# Substitutions in a minibinder against hypoxanthine phosphoribosyltransferase

Target, hypoxanthine phosphoribosyltransferase from Cytophagales: MKKEIQLHNRYFELFLDATTIQDKVKELAEQIKKDYAGKPLVLLCVLSGAFRFAADLARYLDDATEIAFIKVQSYEGIMSSGLVREQLAATVNLSGKHVLLVEDIVDTGTTIHYLMGKLYQKAPASLKVATLLFKPEALKQAVELHYVGFEIPNHFVVGYGLDYEEQGRCLNDLYILKA

Starting design, a minibinder of 75 residues: DPLRDMLAFFRGDTAAFEAFERFARALAEALDDPGYTEEQFRAEARDLPPFDLDFMQDLRNNPELVERALEIIDE

Co-folded model of the target and the binder:
Amino acid sequence: MKKEIQLHNRYFELFLDATTIQDKVKELAEQIKKDYAGKPLVLLCVLSGAFRFAADLARYLDDATEIAFIKVQSYEGIMSSGLVREQLAATVNLSGKHVLLVEDIVDTGTTIHYLMGKLYQKAPASLKVATLLFKPEALKQAVELHYVGFEIPNHFVVGYGLDYEEQGRCLNDLYILKA
Amino acid sequence: DPLRDMLAFFRGDTAAFEAFERFARALAEALDDPGYTEEQFRAEARDLPPFDLDFMQDLRNNPELVERALEIIDE
């Protein structure tokens, strides 16, 4: 376990160690399993940052749980028109299913709001949100979060799927940017 | 009820909700018109940015769904 790391030209200090993260993930997964007892579940993982959180949640969930992926590049007018939407449409049929959207971090809420609007149009039986990290001080869009791992200060965080300029996703601990 | 859930979500987005309501009311009238074309539908659906073409096509193909959406809106 490293107390400090360097990614590119920036330095980061240890924030949450892997044991603390894994204990929380197990706690959340047990809550999810209880809440979805008798309801076949689709975990919809928001790539790329949430991939580790979703994988670790799945370790505890019912064998019939489906895992699907969505990637959002941009919803502005300059984004490639078909790539993101085709991947969403081609990845999974959500109609009539119980869908849990899995995020690594929610800060402004803009991405979640956009995704919820698109996903409701797929006519799921239910739609909820799980996030490992939430920055309540950064929130700019009202959102409903159903499973939250840690509420954190408005700091820049890397590790456990979260990157800085493509590096850091493979770290097992979470680190915050040093001043 | 998926339709009700969707409409409840969009009530918090006044511009999108009002655009959908206008479109749904116009579509309900147009579905009784044998002269209403696929090109007209696609032109009108294109102007509703938060709503996907696939969803709008489902409305066109299922008149009872349009009627139910308007019932929910009018509650």
């Amino acid at each position: 376990m490293k107390k400090e790391i360097q990614l590119h030209n920036r330095y980061f200090e240890l924030f949450l160690d892997a044991t603390t993260i894994q204990d929380k993930v197990k706690e959340l997964a047990e809550q999810i399993k209880k809440d979805y007892a008798g309801k076949p579940l689709v975990l919809l993982c928001v790539l790329s940052g949430a991939f580790r959180f979703a994988a670790d949640l799945a370790r505890y969930l019912d064998d019939a749980t489906e895992i699907a992926f969505i990637k959002v590049q941009s919803y502005e007018g300059i984004m490639s028109s078909g790539l993101v939407r085709e991947q969403l449409a081609a990845t999974v049929n959500l109609s009539g299913k119980h869908v849990l959207l899995v995020e690594d971090i929610v800060d402004t809420g803009t991405t979640i709001h956009y995704l919820m609007g698109k996903l409701y149009q797929k006519a799921p039986a239910s739609l909820k949100v799980a996030t490992l990290l939430f920055k309540p001080e950064a929130l700019k869009q009202a959102v409903e979060l159903h499973y939250v791992g840690f509420e954190i200060p408005n700091h820049f965080v890397v590790g456990y799927g979260l990157d800085y300029e493509e590096q850091g996703r493979c770290l097992n601990d979470l680190y915050i940017l040093k001043a | 009820d998926p339709l009700r859930d969707m409409l409840a979500f969009f009530r918090g987005d006044t511009a999108a909700f009002e655009a959908f309501e206008r479109f749904a009311r116009a579509l309900a009238e147009a579905l009784d018109d044998p002269g209403y074309t696929e090109e007209q539908f696609r032109a009108e659906a294109r102007d509703l940015p938060p709503f996907d073409l696939d969803f709008m096509q489902d409305l066109r193909n299922n008149p009872e769904l349009v009627e139910r959406a308007l019932e929910i809106i009018d509650e």

The site centres on a target helix carrying His113, Met116, Gly117, Lys118, Tyr120, Gln121 and Lys122, and extends to Ala123 in the following loop. All structures and effects described here come from calculations on the interface, and none has been measured in an experiment.

In the binder's first helix, Pro2 meets target Ala123, Asp5 and Met6 lie against Tyr120, and Phe9 and Phe10 cover the surface around Gly117. A binder loop containing Pro50, Phe51 and Asp52 engages target Lys118, Gln121 and Lys122. Binder Met6 and Phe55 also touch Gln121. Each step is compared with the working design, meaning the best variant up to that point.

## The loop beside target Lys118

Step 1 is P50S, which is predicted to be advantageous. The backbone of binder Pro50 forms hydrogen bonds with target Lys118 and Gln121. Ser50 keeps the bond to Gln121, while Lys118 now bonds to the backbone of neighbouring binder Pro49. Farther away, binder Asp13 gains a hydrogen bond to target His113. Removing one of two consecutive prolines may let the loop relax and the binder settle differently along the target helix. Ser50 enters the working design.

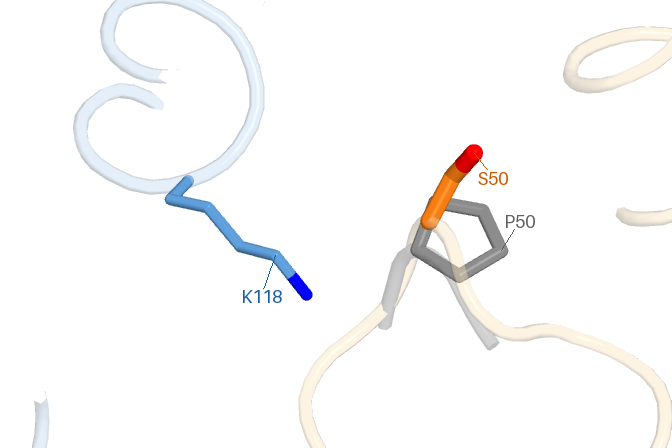
P50S near target Lys118, with the old side chain in gray, the new one in orange and target residues in blue. These views use one predicted model apiece and draw its polar contacts as dashes; the text follows the consensus of the predictions, so the two can differ.

## Binder helices 3 and 5

In step 2, E44L is predicted to be tolerated, with no clear change. Position 44 lies in binder helix 3, where neither glutamate nor leucine keeps a contact with the target. Trading a charge for a hydrophobic group here brings no evident benefit, and Glu44 stays.

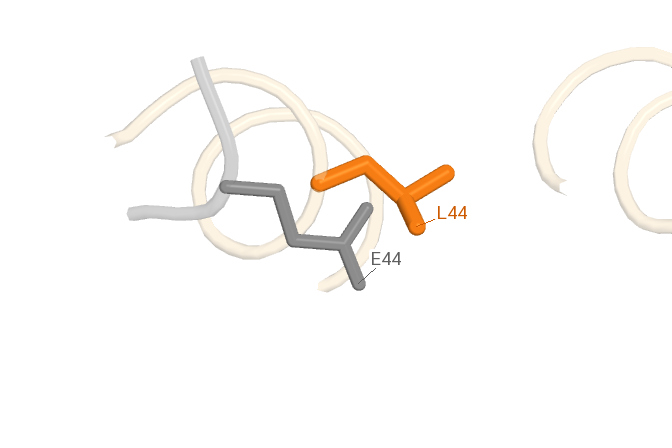
E44L, with no target residue near enough to be drawn.

Step 3 tests E67R in helix 5, and the predicted effect is neutral. Neither side chain engages the target consistently, which may be why even a charge reversal matters so little. The working design keeps Glu67.

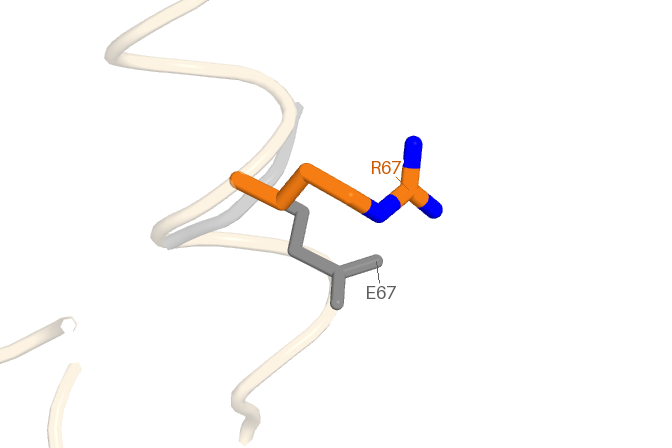
The site of E67R, with no target residue in drawing range.

## The first helix over target Gly117

F9T, in step 4, is predicted to be severely damaging. Binder Phe9 spans target His113, Met116, Gly117 and Tyr120, whereas the threonine variant cannot be placed reliably on the target. Glycine has no side chain, so it leaves a shallow hollow on a helix that an aromatic ring can fill. Threonine is probably too short to do this, and its branched shape also suits helices poorly. Phe9 is retained.

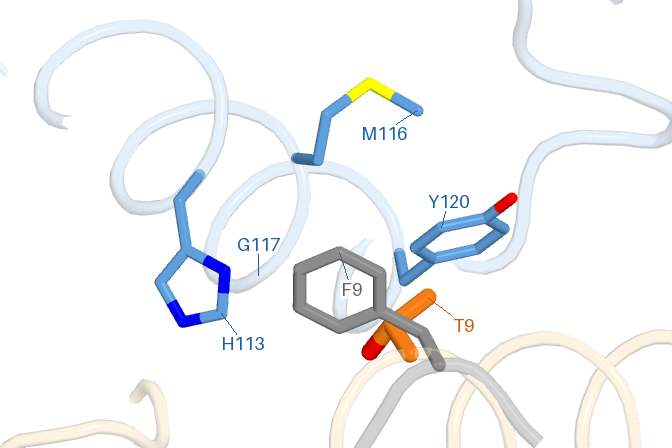
F9T laid onto the earlier design's pose, with target His113, Met116, Gly117 and Tyr120.

Step 5 makes the adjacent substitution F10L, also predicted to be highly damaging. Binder Phe10 rests against target Gly117, and with leucine the arrangement of the complex becomes uncertain. Leucine is hydrophobic and favors helices, so the loss suggests that the reach or flat face of the ring matters here. The substitution is dropped.

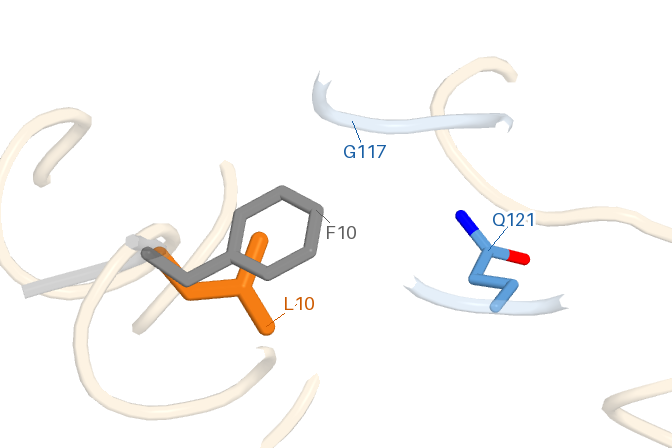
F10L beside target Gly117 and Gln121.

## The loop at the target's lysine pair

For step 6, D52Y, the prediction is strongly damaging. Binder Asp52 forms salt bridges with target Lys118 and Lys122, along with a backbone hydrogen bond to Gln121. The tyrosine variant yields no dependable binding geometry. A bulky neutral ring cannot replace the charge pairing, which is a likely reason for the loss. Asp52 remains.

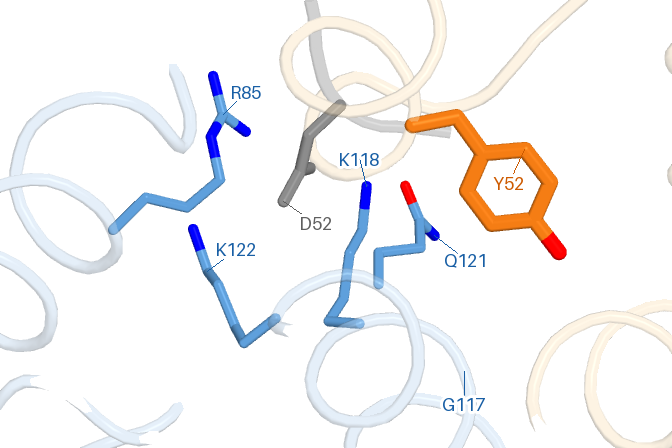
D52Y superimposed on the earlier design's pose, among target Arg85, Gly117, Lys118, Gln121 and Lys122.

## Binder helix 5

Step 7 introduces L65R and is predicted to be advantageous. Neither Leu65 nor Arg65 has a lasting contact with the target, so the contacts do not explain the gain. An effect on the binder's own fold or surface charge is possible. Arg65 joins Ser50 in the working design.

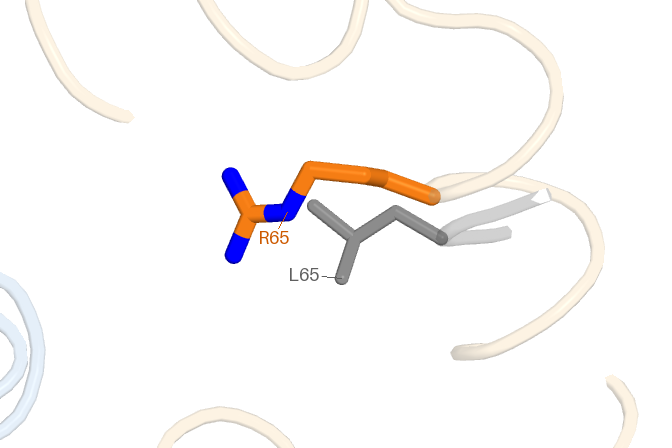
L65R, with no target residue close enough to appear.

## Around target Gly117 and Lys118

D52L, step 8, is predicted to be very damaging. Leucine removes the carboxylate that pairs with target Lys118 and Lys122, and the model no longer settles on a trustworthy complex. Leucine is much closer to aspartate in shape than tyrosine is, so the two results together point to lost charge more than to added bulk. The working design keeps Asp52.

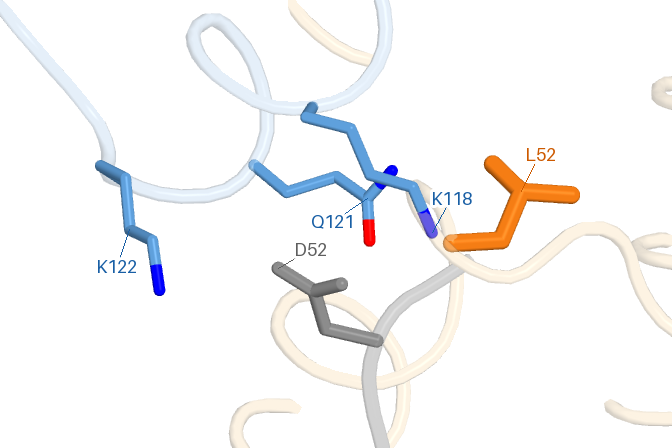
D52L laid onto the earlier design's pose, with target Lys118, Gln121 and Lys122.

Step 9 repeats F10L, now with Arg65 present, and it is again predicted to be severely damaging. Leu10 fails to maintain the contact that Phe10 makes with target Gly117, and binder Met6 loses its contact with target Gln121. The ring may therefore help seat the neighbouring helical turn as well as cover the glycine. Phe10 stays.

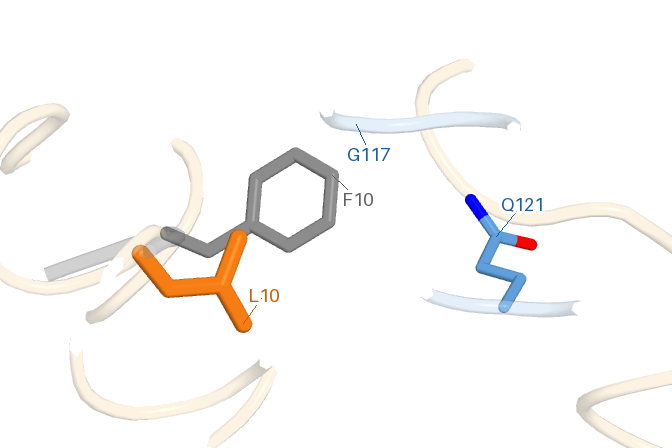
F10L in step 9, shown with target Gly117 and Gln121.

## Around target Gln121

In step 10, S50G is predicted to be damaging. Gly50 preserves the backbone hydrogen bond to target Gln121, but the bond between binder Pro49 and target Lys118 disappears. Glycine may leave the loop too mobile to hold that backbone in position. Ser50 is kept.

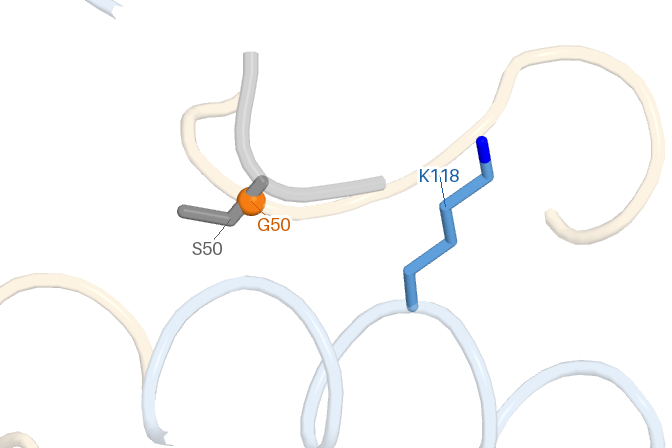
S50G next to target Lys118.

Step 11, S50D, is predicted to be tolerated, about level with the working design. Aspartate makes the same backbone bond to target Gln121 and gains no salt bridge, despite the nearby Lys118. This position seems to act through backbone shape, with serine and aspartate both lying between rigid proline and flexible glycine. With no gain, Ser50 stays.

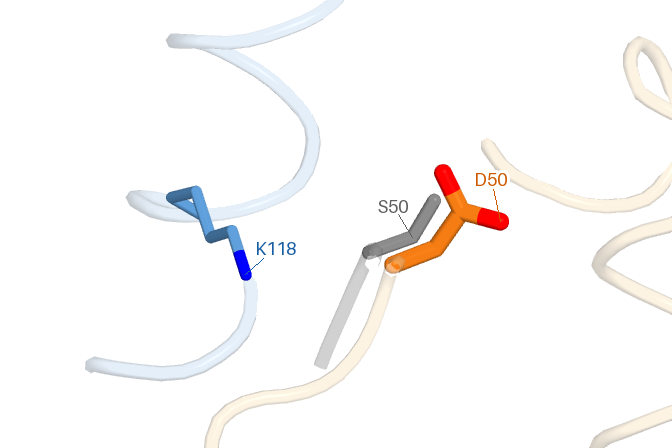
S50D next to target Lys118.

The prediction for M6L in step 12 is likewise neutral. In the binder's first helix, leucine touches target Tyr120 and Gln121 just as methionine does. Either medium-sized hydrophobic side chain appears adequate, and the working design retains Met6.

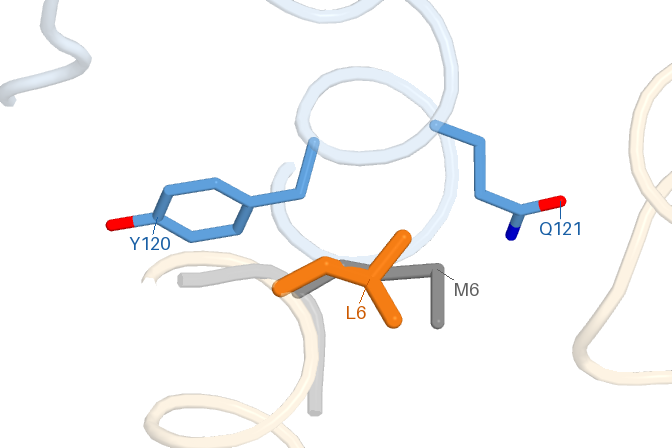
M6L with target Tyr120 and Gln121.

## Binder helix 4

Step 13 tests F55M, which is predicted to be damaging. Met55 still lies against target Gln121, as Phe55 does, but binder Pro49 loses its backbone hydrogen bond to target Lys118. The rigid ring may brace the adjoining loop better than a flexible methionine can. Phe55 is retained.

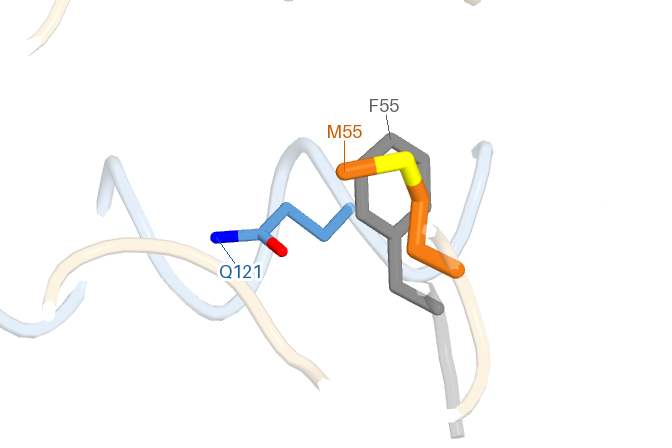
F55M beside target Gln121.

One residue along, M56L in step 14 is predicted to be advantageous. Neither side chain is in regular contact with the target, so the interface offers no direct explanation. Leucine might steady helix 4 within the binder, though this is conjecture. Leu56 is carried forward with Ser50 and Arg65.

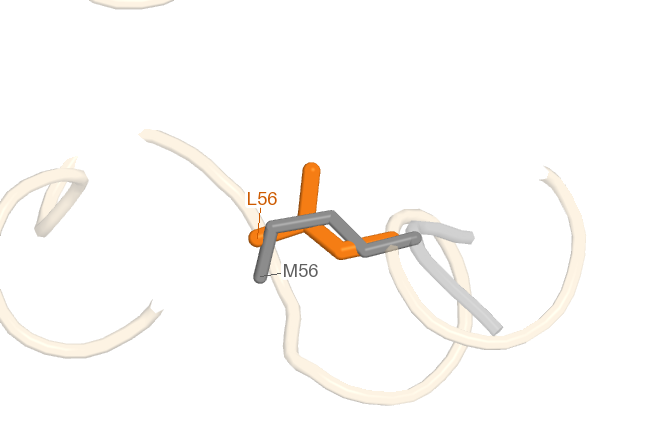
M56L, with no target residue near enough to show.

## The first helix between target His113 and Tyr120

Step 15 is F9N, predicted to be strongly damaging. The ring that touches target His113, Met116, Gly117 and Tyr120 gives way to a short amide, and the binder's position can no longer be assigned with confidence. As with threonine, a small polar group probably cannot cover this patch. Phe9 stays.

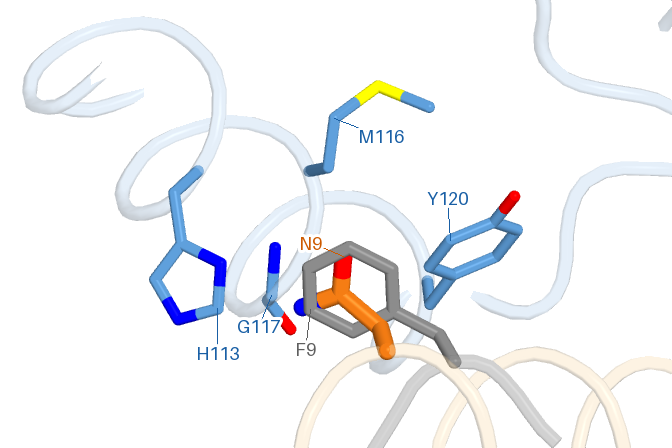
F9N with target His113, Met116, Gly117 and Tyr120.

## The whole interface

The best variant in the series is P50S/M56L/L65R. Together these substitutions are predicted to be highly advantageous relative to the start, and the interface is modelled with confidence.

Final design: DPLRDMLAFFRGDTAAFEAFERFARALAEALDDPGYTEEQFRAEARDLPSFDLDFLQDLRNNPERVERALEIIDE

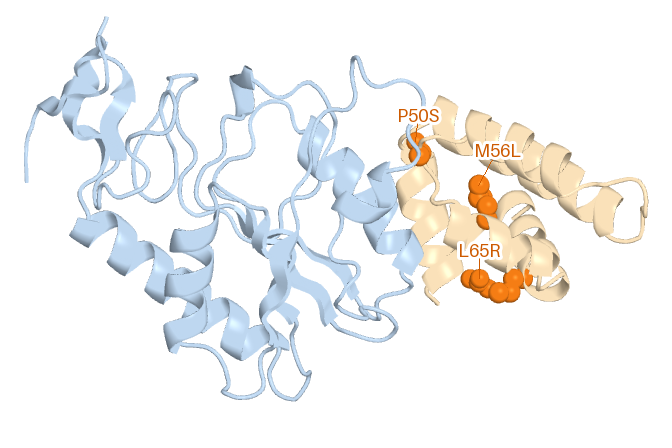
The final complex, with the target in pale blue, the binder in pale orange and the side chains that differ from the start as orange spheres.

Against this target, the predictions favor aromatic rings at binder positions 9 and 10 over target Gly117, and a carboxylate at binder position 52 between target Lys118 and Lys122. Every replacement tried at these positions carries a large predicted cost. Around target Gln121, they favor phenylalanine at binder position 55 and accept methionine or leucine at 6. Serine or aspartate at 50 suits a loop that bonds to the target through its backbone. Binder Leu56 and Arg65 are favored too, although neither has a persistent target contact.

The choices to avoid in the binder, on these predictions, are small polar residues at 9, leucine at 10, uncharged hydrophobic or aromatic residues at 52 and, less severely, proline or glycine at 50 and methionine at 55.